How does a nanobody grip a surface that is both highly charged and partly greasy? On this target, a UrcA family protein from Nitrobacteraceae, the site mixes helical arginines and acids with a tyrosine, alanines and a neighbouring strand. Its charges need partners, and its nonpolar patches need cover.

Target sequence: MKFRSRFVLAGVGLLVVIAPAKAQSQRVIVEQGGGLRQEGSVRVQTSINFFVAGPTGDSEEAQKLRDRARRTVYEMAARECDLLREVLARDCRMESVNTNINRQFGPQQAEGFNISGSMGFQITLK

Starting nanobody: DVQLVESGGGLVQAGGSLGLSCAASGTIPSRNFMGWYRQAPGKQREMVATSFSGGPTDYADSAKGRFTISRDNAKNTVYLQMNSLKPEDTAVYYCNYFYFRRDGDTDDYWGQGTQVTVSS

The predicted pose of the binder on its target:
């Protein structure tokens, strides 16, 4: 069975994005490979943070929202080596990816998930 | 189209081990994600482990240290080695394959699931 999925929402207070949600903040750290190595290899660390509004409880809608958010981090990770090859890298290998999804709710907060993705790449410079 | 073939489920004693495999066939983009999800009775489906075609893995906290996902890219096959199994690992385990297209959509495929039952 094949599914095509898009971030499409019907309802109040939920943003619909045809493309995956963009990071609200992003930080990239570039370090010479293994610290003191002199071989021209470099480690790149990328972290992203973004918020997705929606239900956060035990509902099926909340589970789908968490899944969509995690896959947004994975999409960014999958494309990062292509970007690095365009700009910096001859070769690029993804070394790590981690996701953290934390619910936000409360009387003075928008209900939703705060997502943190961190990913590491080993590259060789052009 | 992608077709997924799962194997390896069954009944196992607590503390035991079980290996799952899932082979994907059809036209497979080189950048893809294969993984395992599970659904216990009365619970939502949850991610267990995801393997990126570029090498690394992502694990649910409940799986870290006990489960190992691995991947044979030449065979488009993903494996889940489950060690130190507990009764709470009892669930239907689903193989999942997906990739992101350039137009922003995701192609997403699921296996039919294999039952894992851990008895004490």
């Amino acid at each position: 069975m094949k599914f095509r999925s898009r971030f499409v929402l019907a309802g109040v207070g939920l943003l619909v994005v045809i493309a995956p949600a963009k990071a609200q903040s992003q930080r990239v750290i570039v370090e010479q490979g293994g610290g003191l190595r002199q071989e021209g290899s470099v480690r790149v660390q990328t972290s992203i943070n973004f918020f997705v509004a929606g239900p956060t409880g035990d509902s099926e809608e909340a589970q789908k929202l968490r899944d969509r958010a995690r896959r947004t981090v994975y999409e960014m990770a999958a494309r990062e080596c292509d970007l690095l090859r365009e700009v910096l890298a001859r070769d690029c290998r993804m070394e790590s990816v981690n996701t953290n999804i934390n619910r936000q709710f409360g009387p003075q907060q928008a209900e939703g998930f705060n997502i943190s993705g961190s990913m590491g790449f080993q590259i060789t410079l052009k | 189209d992608v077709q997924l073939v799962e194997s390896g489920g069954g009944l196992v004693q607590a503390g035991g081990s079980l290996g799952l495999s899932c082979a994907a066939s059809g036209t497979i983009p080189s950048r893809n994600f294969m993984g395992w999800y599970r659904q216990a009775p009365g619970k939502q489906r949850e991610m267990v482990a995801t393997s990126f075609s570029g090498g690394p893995t992502d694990y649910a906290d409940s799986a870290k240290g006990r489960f190992t996902i691995s991947r044979d890219n030449a065979k488009n096959t993903v494996y889940l080695q489950m060690n130190s199994l507990k009764p709470e690992d009892t669930a239907v385990y689903y193989c999942n394959y997906f990739y992101f297209r350039r137009d922003g959509d995701t192609d997403d495929y699921w296996g039919q699931g294999t039952q894992v039952t851990v008895s004490s």

All structures and binding outcomes here are computed predictions, not measurements. Numbering runs sequentially along each chain, not by an antibody scheme. Mutations are always in the binder, and each variant is made from and compared with the reference, the best design so far.

## Variant 1

Is the variant with R31->Y and F98->M expected to bind the target worse?

Prediction: Yes, far worse. In the starting design, R31 in CDR1 forms a salt bridge with target D82 and hydrogen-bonds to the backbone of target A78, while F98 in CDR3 rests against target R71 and Y74. The variant has no reliable pose. Losing either the charge or the ring could be responsible.

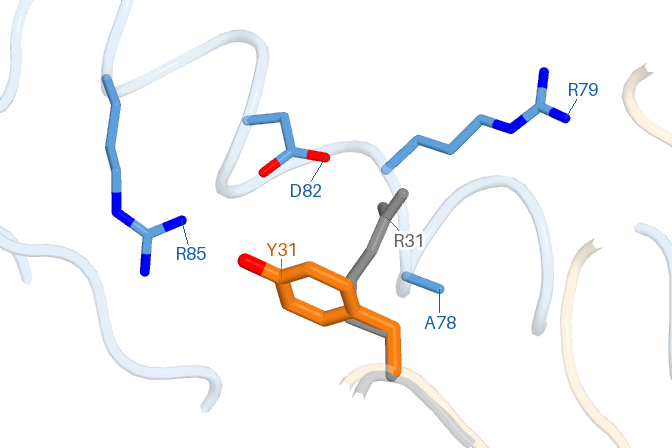
R31->Y overlaid on the earlier pose near target A78, R79 and D82, with the old side chain gray, the new orange and target residues blue. Only one of the repeated predictions is pictured each time, with dashes for its possible hydrogen bonds; the discussion ignores those that don't recur across predictions.

## Variant 2

Will F52->Y let the binder engage the target more strongly?

Prediction: Yes, much more strongly. This CDR2 ring keeps its contact with target M94 and now reaches target A78. Binder D58 also gains packing against target N98 and a hydrogen bond to the target's T99 backbone. The new hydroxyl has no evident partner, so the benefit may come from better seating of the loop. This variant becomes the reference.

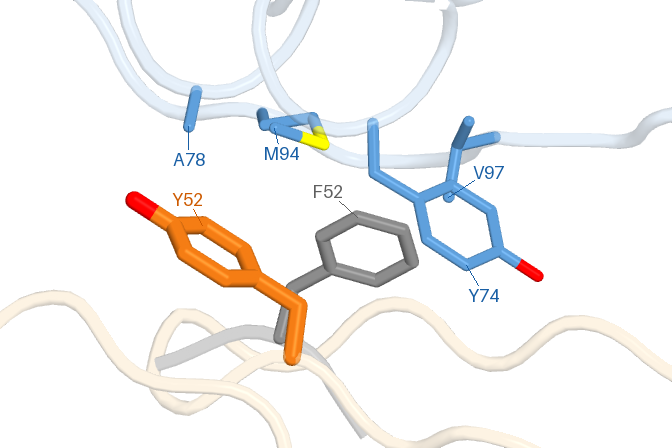
F52->Y beside target Y74, A78, M94 and V97.

## Variant 3

Does the variant with D58->N and D108->A bind more tightly than the reference?

Prediction: No, far less tightly. Binder D58 in CDR2 normally hydrogen-bonds to target Y74 and T99, and D108 in CDR3 pairs with target R71. Without them, no dependable pose emerges. Removing two negative charges opposite an arginine-rich helix is a plausible cause, though their effects cannot be separated.

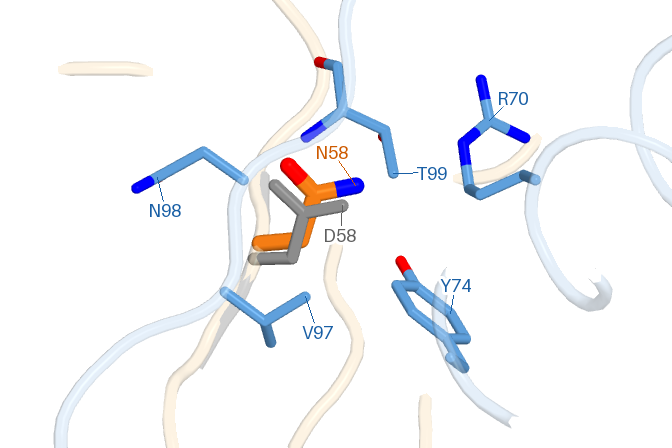
D58->N overlaid on the earlier pose near target R70, Y74 and T99.

## Variant 4

Should F98->W be considered a gain-of-binding mutation?

Prediction: No, it loses binding. Tryptophan still lies against target R71 and Y74, but binder F100 loses target Y74, and hydrogen bonds from binder R45 to target Q63 and binder D58 to the target's T99 backbone disappear. The larger ring probably nudges its neighbours out of place.

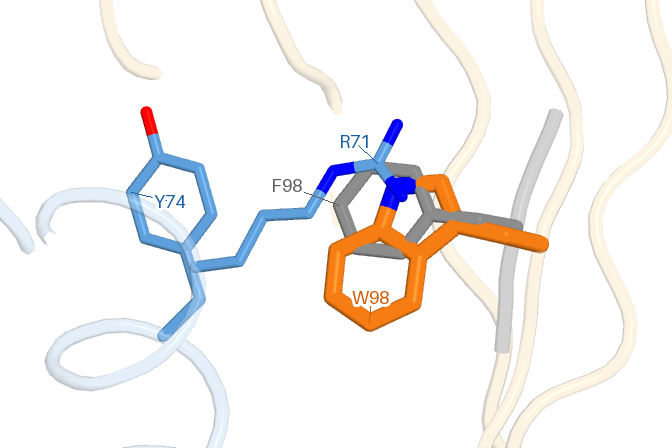
F98->W against target R71 and Y74.

## Variant 5

With F98->W and Y109->P together, would the binder hold the target more firmly?

Prediction: No, far less firmly. Y109 in CDR3 has no lasting target contact in the reference, yet this variant cannot be placed with confidence. Since tryptophan alone costs less, proline appears to add harm, perhaps by constraining the loop's backbone.

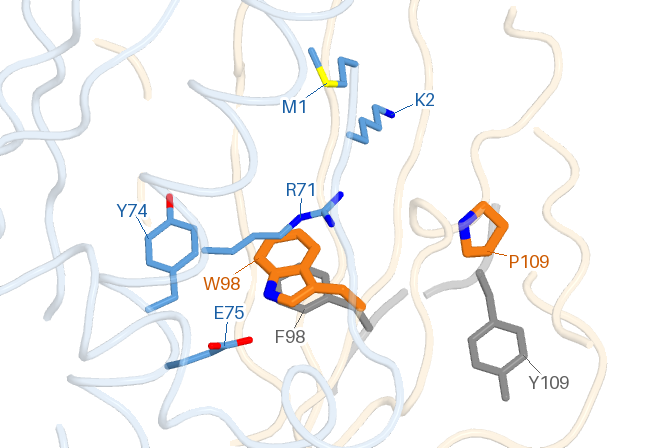
F98->W and Y109->P with target M1, K2, R71, Y74 and E75.

## Variant 6

Is the Y109->L variant expected to bind the target worse?

Prediction: Yes, far worse. This mutation alone leaves no reliable pose, which direct contacts do not explain. The tyrosine may support the shape of CDR3 in a way leucine cannot.

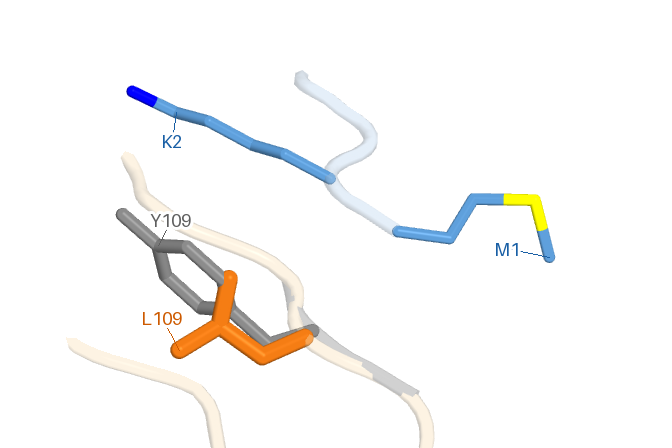
Y109->L overlaid on the earlier pose near target M1 and K2.

## Variant 7

Will T106->L let the binder engage the target more strongly?

Prediction: No, about as strongly. T106 in CDR3 only grazes target S5, F7 and R71, and leucine grazes R71 alone. The extra hydrocarbon seems to find little to cover, and the reference keeps threonine.

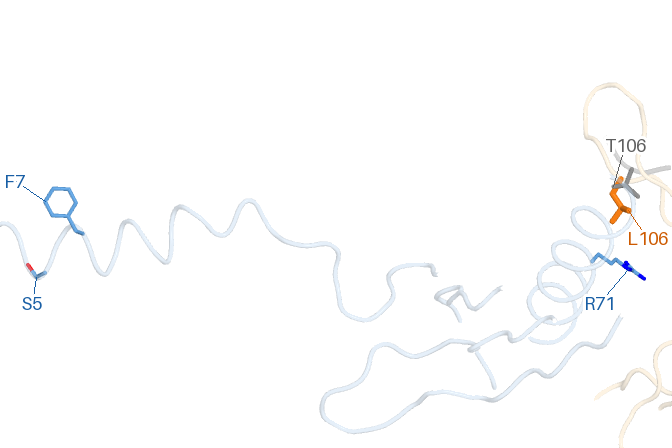
T106->L near target S5, F7 and R71.

## Variant 8

Does the variant with Y52->I and D105->Y bind more tightly than the reference?

Prediction: No, far less tightly. Isoleucine keeps target M94 but trades target A78 for V97, and binder D58 loses its contacts with target N98 and the T99 backbone. In CDR3, position 105 gives up a faint touch on target R6. A branched side chain may seat CDR2 less well than a ring, but either mutation could contribute.

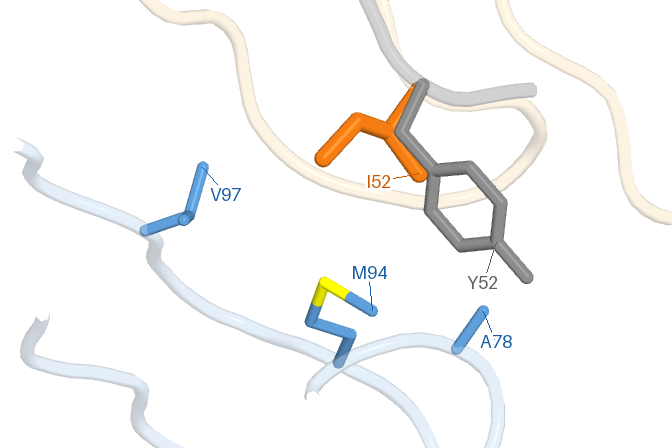
Y52->I beside target A78, M94 and V97.

## Variant 9

Should P56->S with D58->Y be considered a gain-of-binding variant?

Prediction: No, it loses binding heavily. In the reference, binder P56 lies along target strand residues M94, E95 and S96, while binder D58 links target Y74 and T99. The variant yields no trustworthy pose. Serine may loosen CDR2, and tyrosine may be too bulky for the aspartate's place.

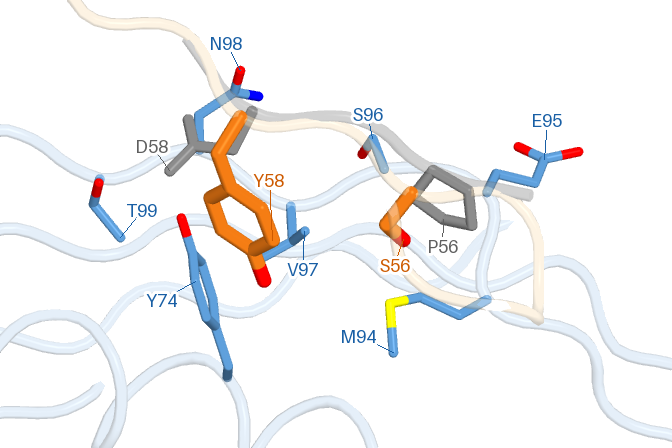
P56->S and D58->Y overlaid on the earlier pose beside target Y74 and M94 through T99.

## Variant 10

With Y52->A and F98->Y, would the binder hold the target more firmly?

Prediction: No, far less firmly, and its placement becomes uncertain. Alanine removes the ring covering target A78 and M94, while tyrosine adds a hydroxyl to the ring facing target R71 and Y74. Lost packing is a reasonable suspect, but neither mutation is tested alone.

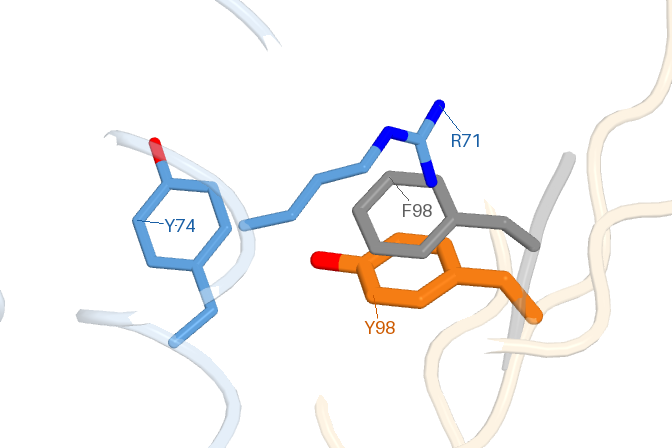
F98->Y with target R71 and Y74.

## Variant 11

Is the Y109->R variant expected to bind the target worse?

Prediction: Yes, worse. Neither residue makes steady contact with the target, but the binder shifts and its P56 picks up target V97. As with leucine and proline, the cost looks indirect, possibly through the shape of CDR3.

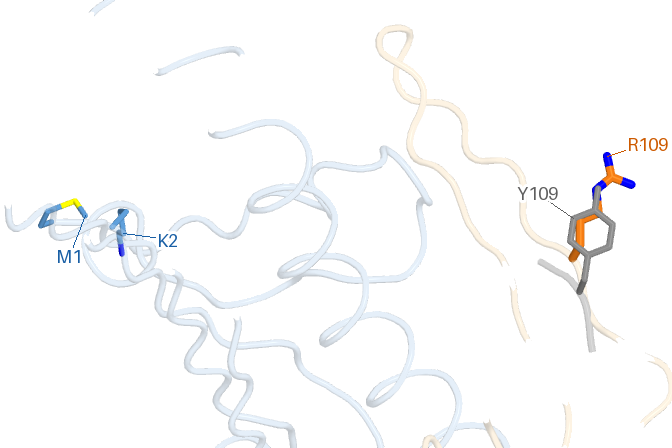
Y109->R near target M1 and K2.

## Variant 12

Will Y52->F with G54->S let the binder engage the target more strongly?

Prediction: Yes, much more strongly. The restored phenylalanine contacts target Y74, A77, M94 and V97, and binder R31 replaces binder F33 in packing against target A78. Position 54 only brushes target M94, before and after.

This variant becomes the reference. It differs from the start only by G54->S, yet its F52 reaches well beyond the starting contact with target M94. Serine, less flexible than glycine, may steady CDR2 so that the ring settles better.

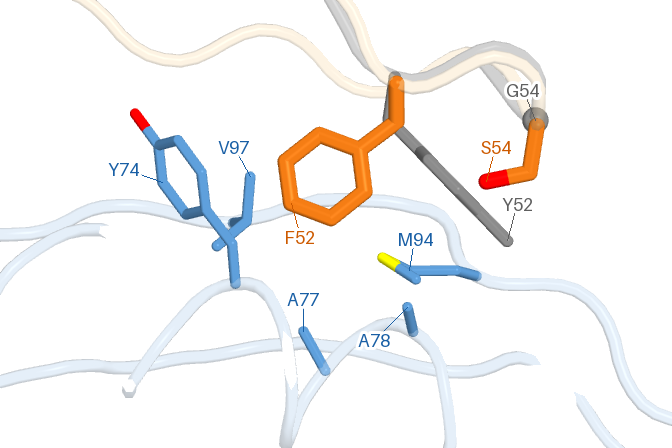
Y52->F and G54->S beside target Y74, A77, A78, M94 and V97.

## Variant 13

Does the variant with F52->Y and F100->T bind more tightly than the reference?

Prediction: No, far less tightly. Y52 contacts just A78 and M94 on the target. In CDR3, F100's packing against target R71, Y74 and E75 gives way to a threonine hydrogen bond with E75, and framework Y37 loses target D67. Since tyrosine helped earlier, the missing F100 ring is a suspect, though tyrosine may also fit less well alongside binder S54.

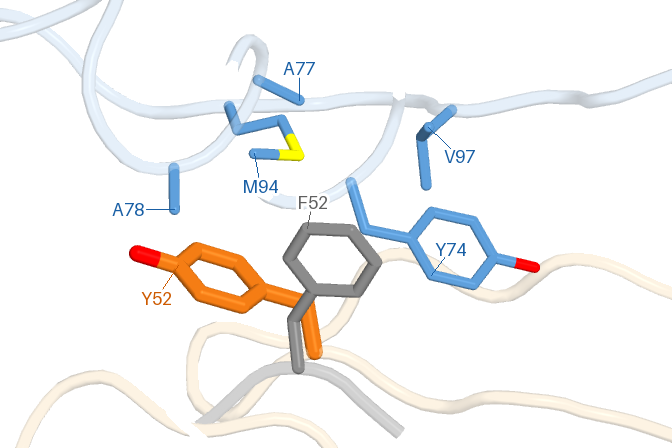
F52->Y beside target Y74, A77, A78, M94 and V97.

## Variant 14

Should F100->L with D103->E be considered a gain-of-binding variant?

Prediction: No, it loses binding. Leucine leaves target R71 and Y74, lying instead against E75, A78 and R79. The pose shifts, and binder Y37 again loses target D67. Position 103 makes no lasting contact either way, which points toward the lost ring without proving it responsible.

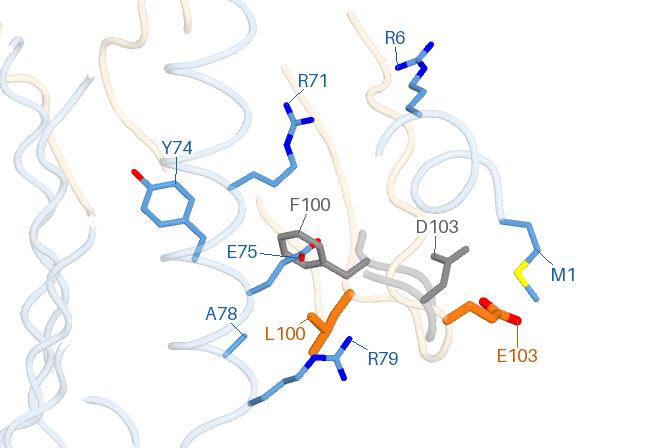
F100->L and D103->E with target R71, Y74, E75, A78 and R79.

## Variant 15

With R101->S, would the binder hold the target more firmly?

Prediction: No, less firmly. Both CDR3 residues merely skim target R79, but with serine, binder F100 loses contact with target Y74. Arginine may help position the neighbouring ring.

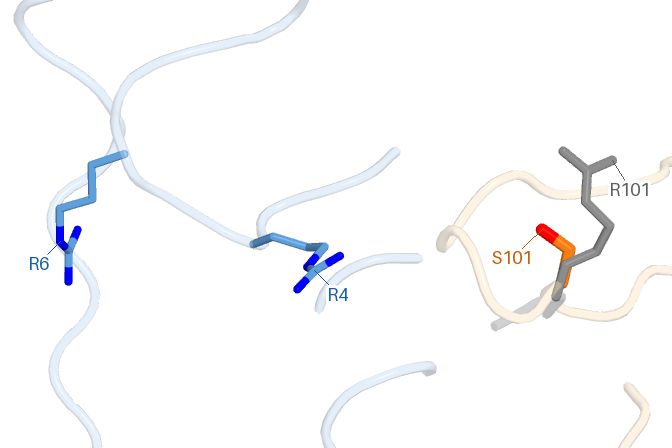
R101->S near target R4 and R6.

## What this target wants

The best design overall is variant 12. It carries only G54->S, has a confidently modelled interface and is predicted to bind far better than the start.

Final nanobody: DVQLVESGGGLVQAGGSLGLSCAASGTIPSRNFMGWYRQAPGKQREMVATSFSSGPTDYADSAKGRFTISRDNAKNTVYLQMNSLKPEDTAVYYCNYFYFRRDGDTDDYWGQGTQVTVSS

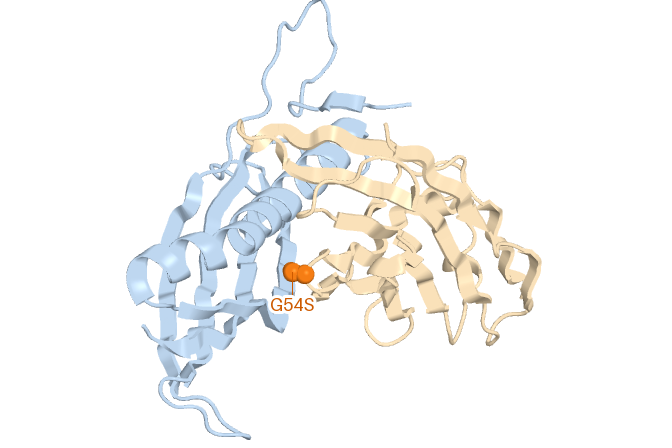
The final complex, with the target pale blue, the binder pale orange and the changed side chain, S54, as orange spheres.

The predictions favor an aromatic core around target Y74. Binder F98 and F100 cover it together with target R71, while F33 and F52 join them, F52 also spanning target A77, M94 and V97. Serine at binder position 54 appears to support that fit, and binder P56 lines the target strand.

Around this core, they favor complementary polar partners: binder R31 for target D82, binder D108 for target R71, binder D58 for target R70, Y74 and T99, and binder Y37 for target D67 and R71. Support for individual charges comes from contacts and paired mutations only.

The predictions argue against enlarging binder F98 to tryptophan and, less conclusively, against removing the rings at 52 and 100. They also favor keeping binder R101 and Y109, which seem to matter despite little direct contact.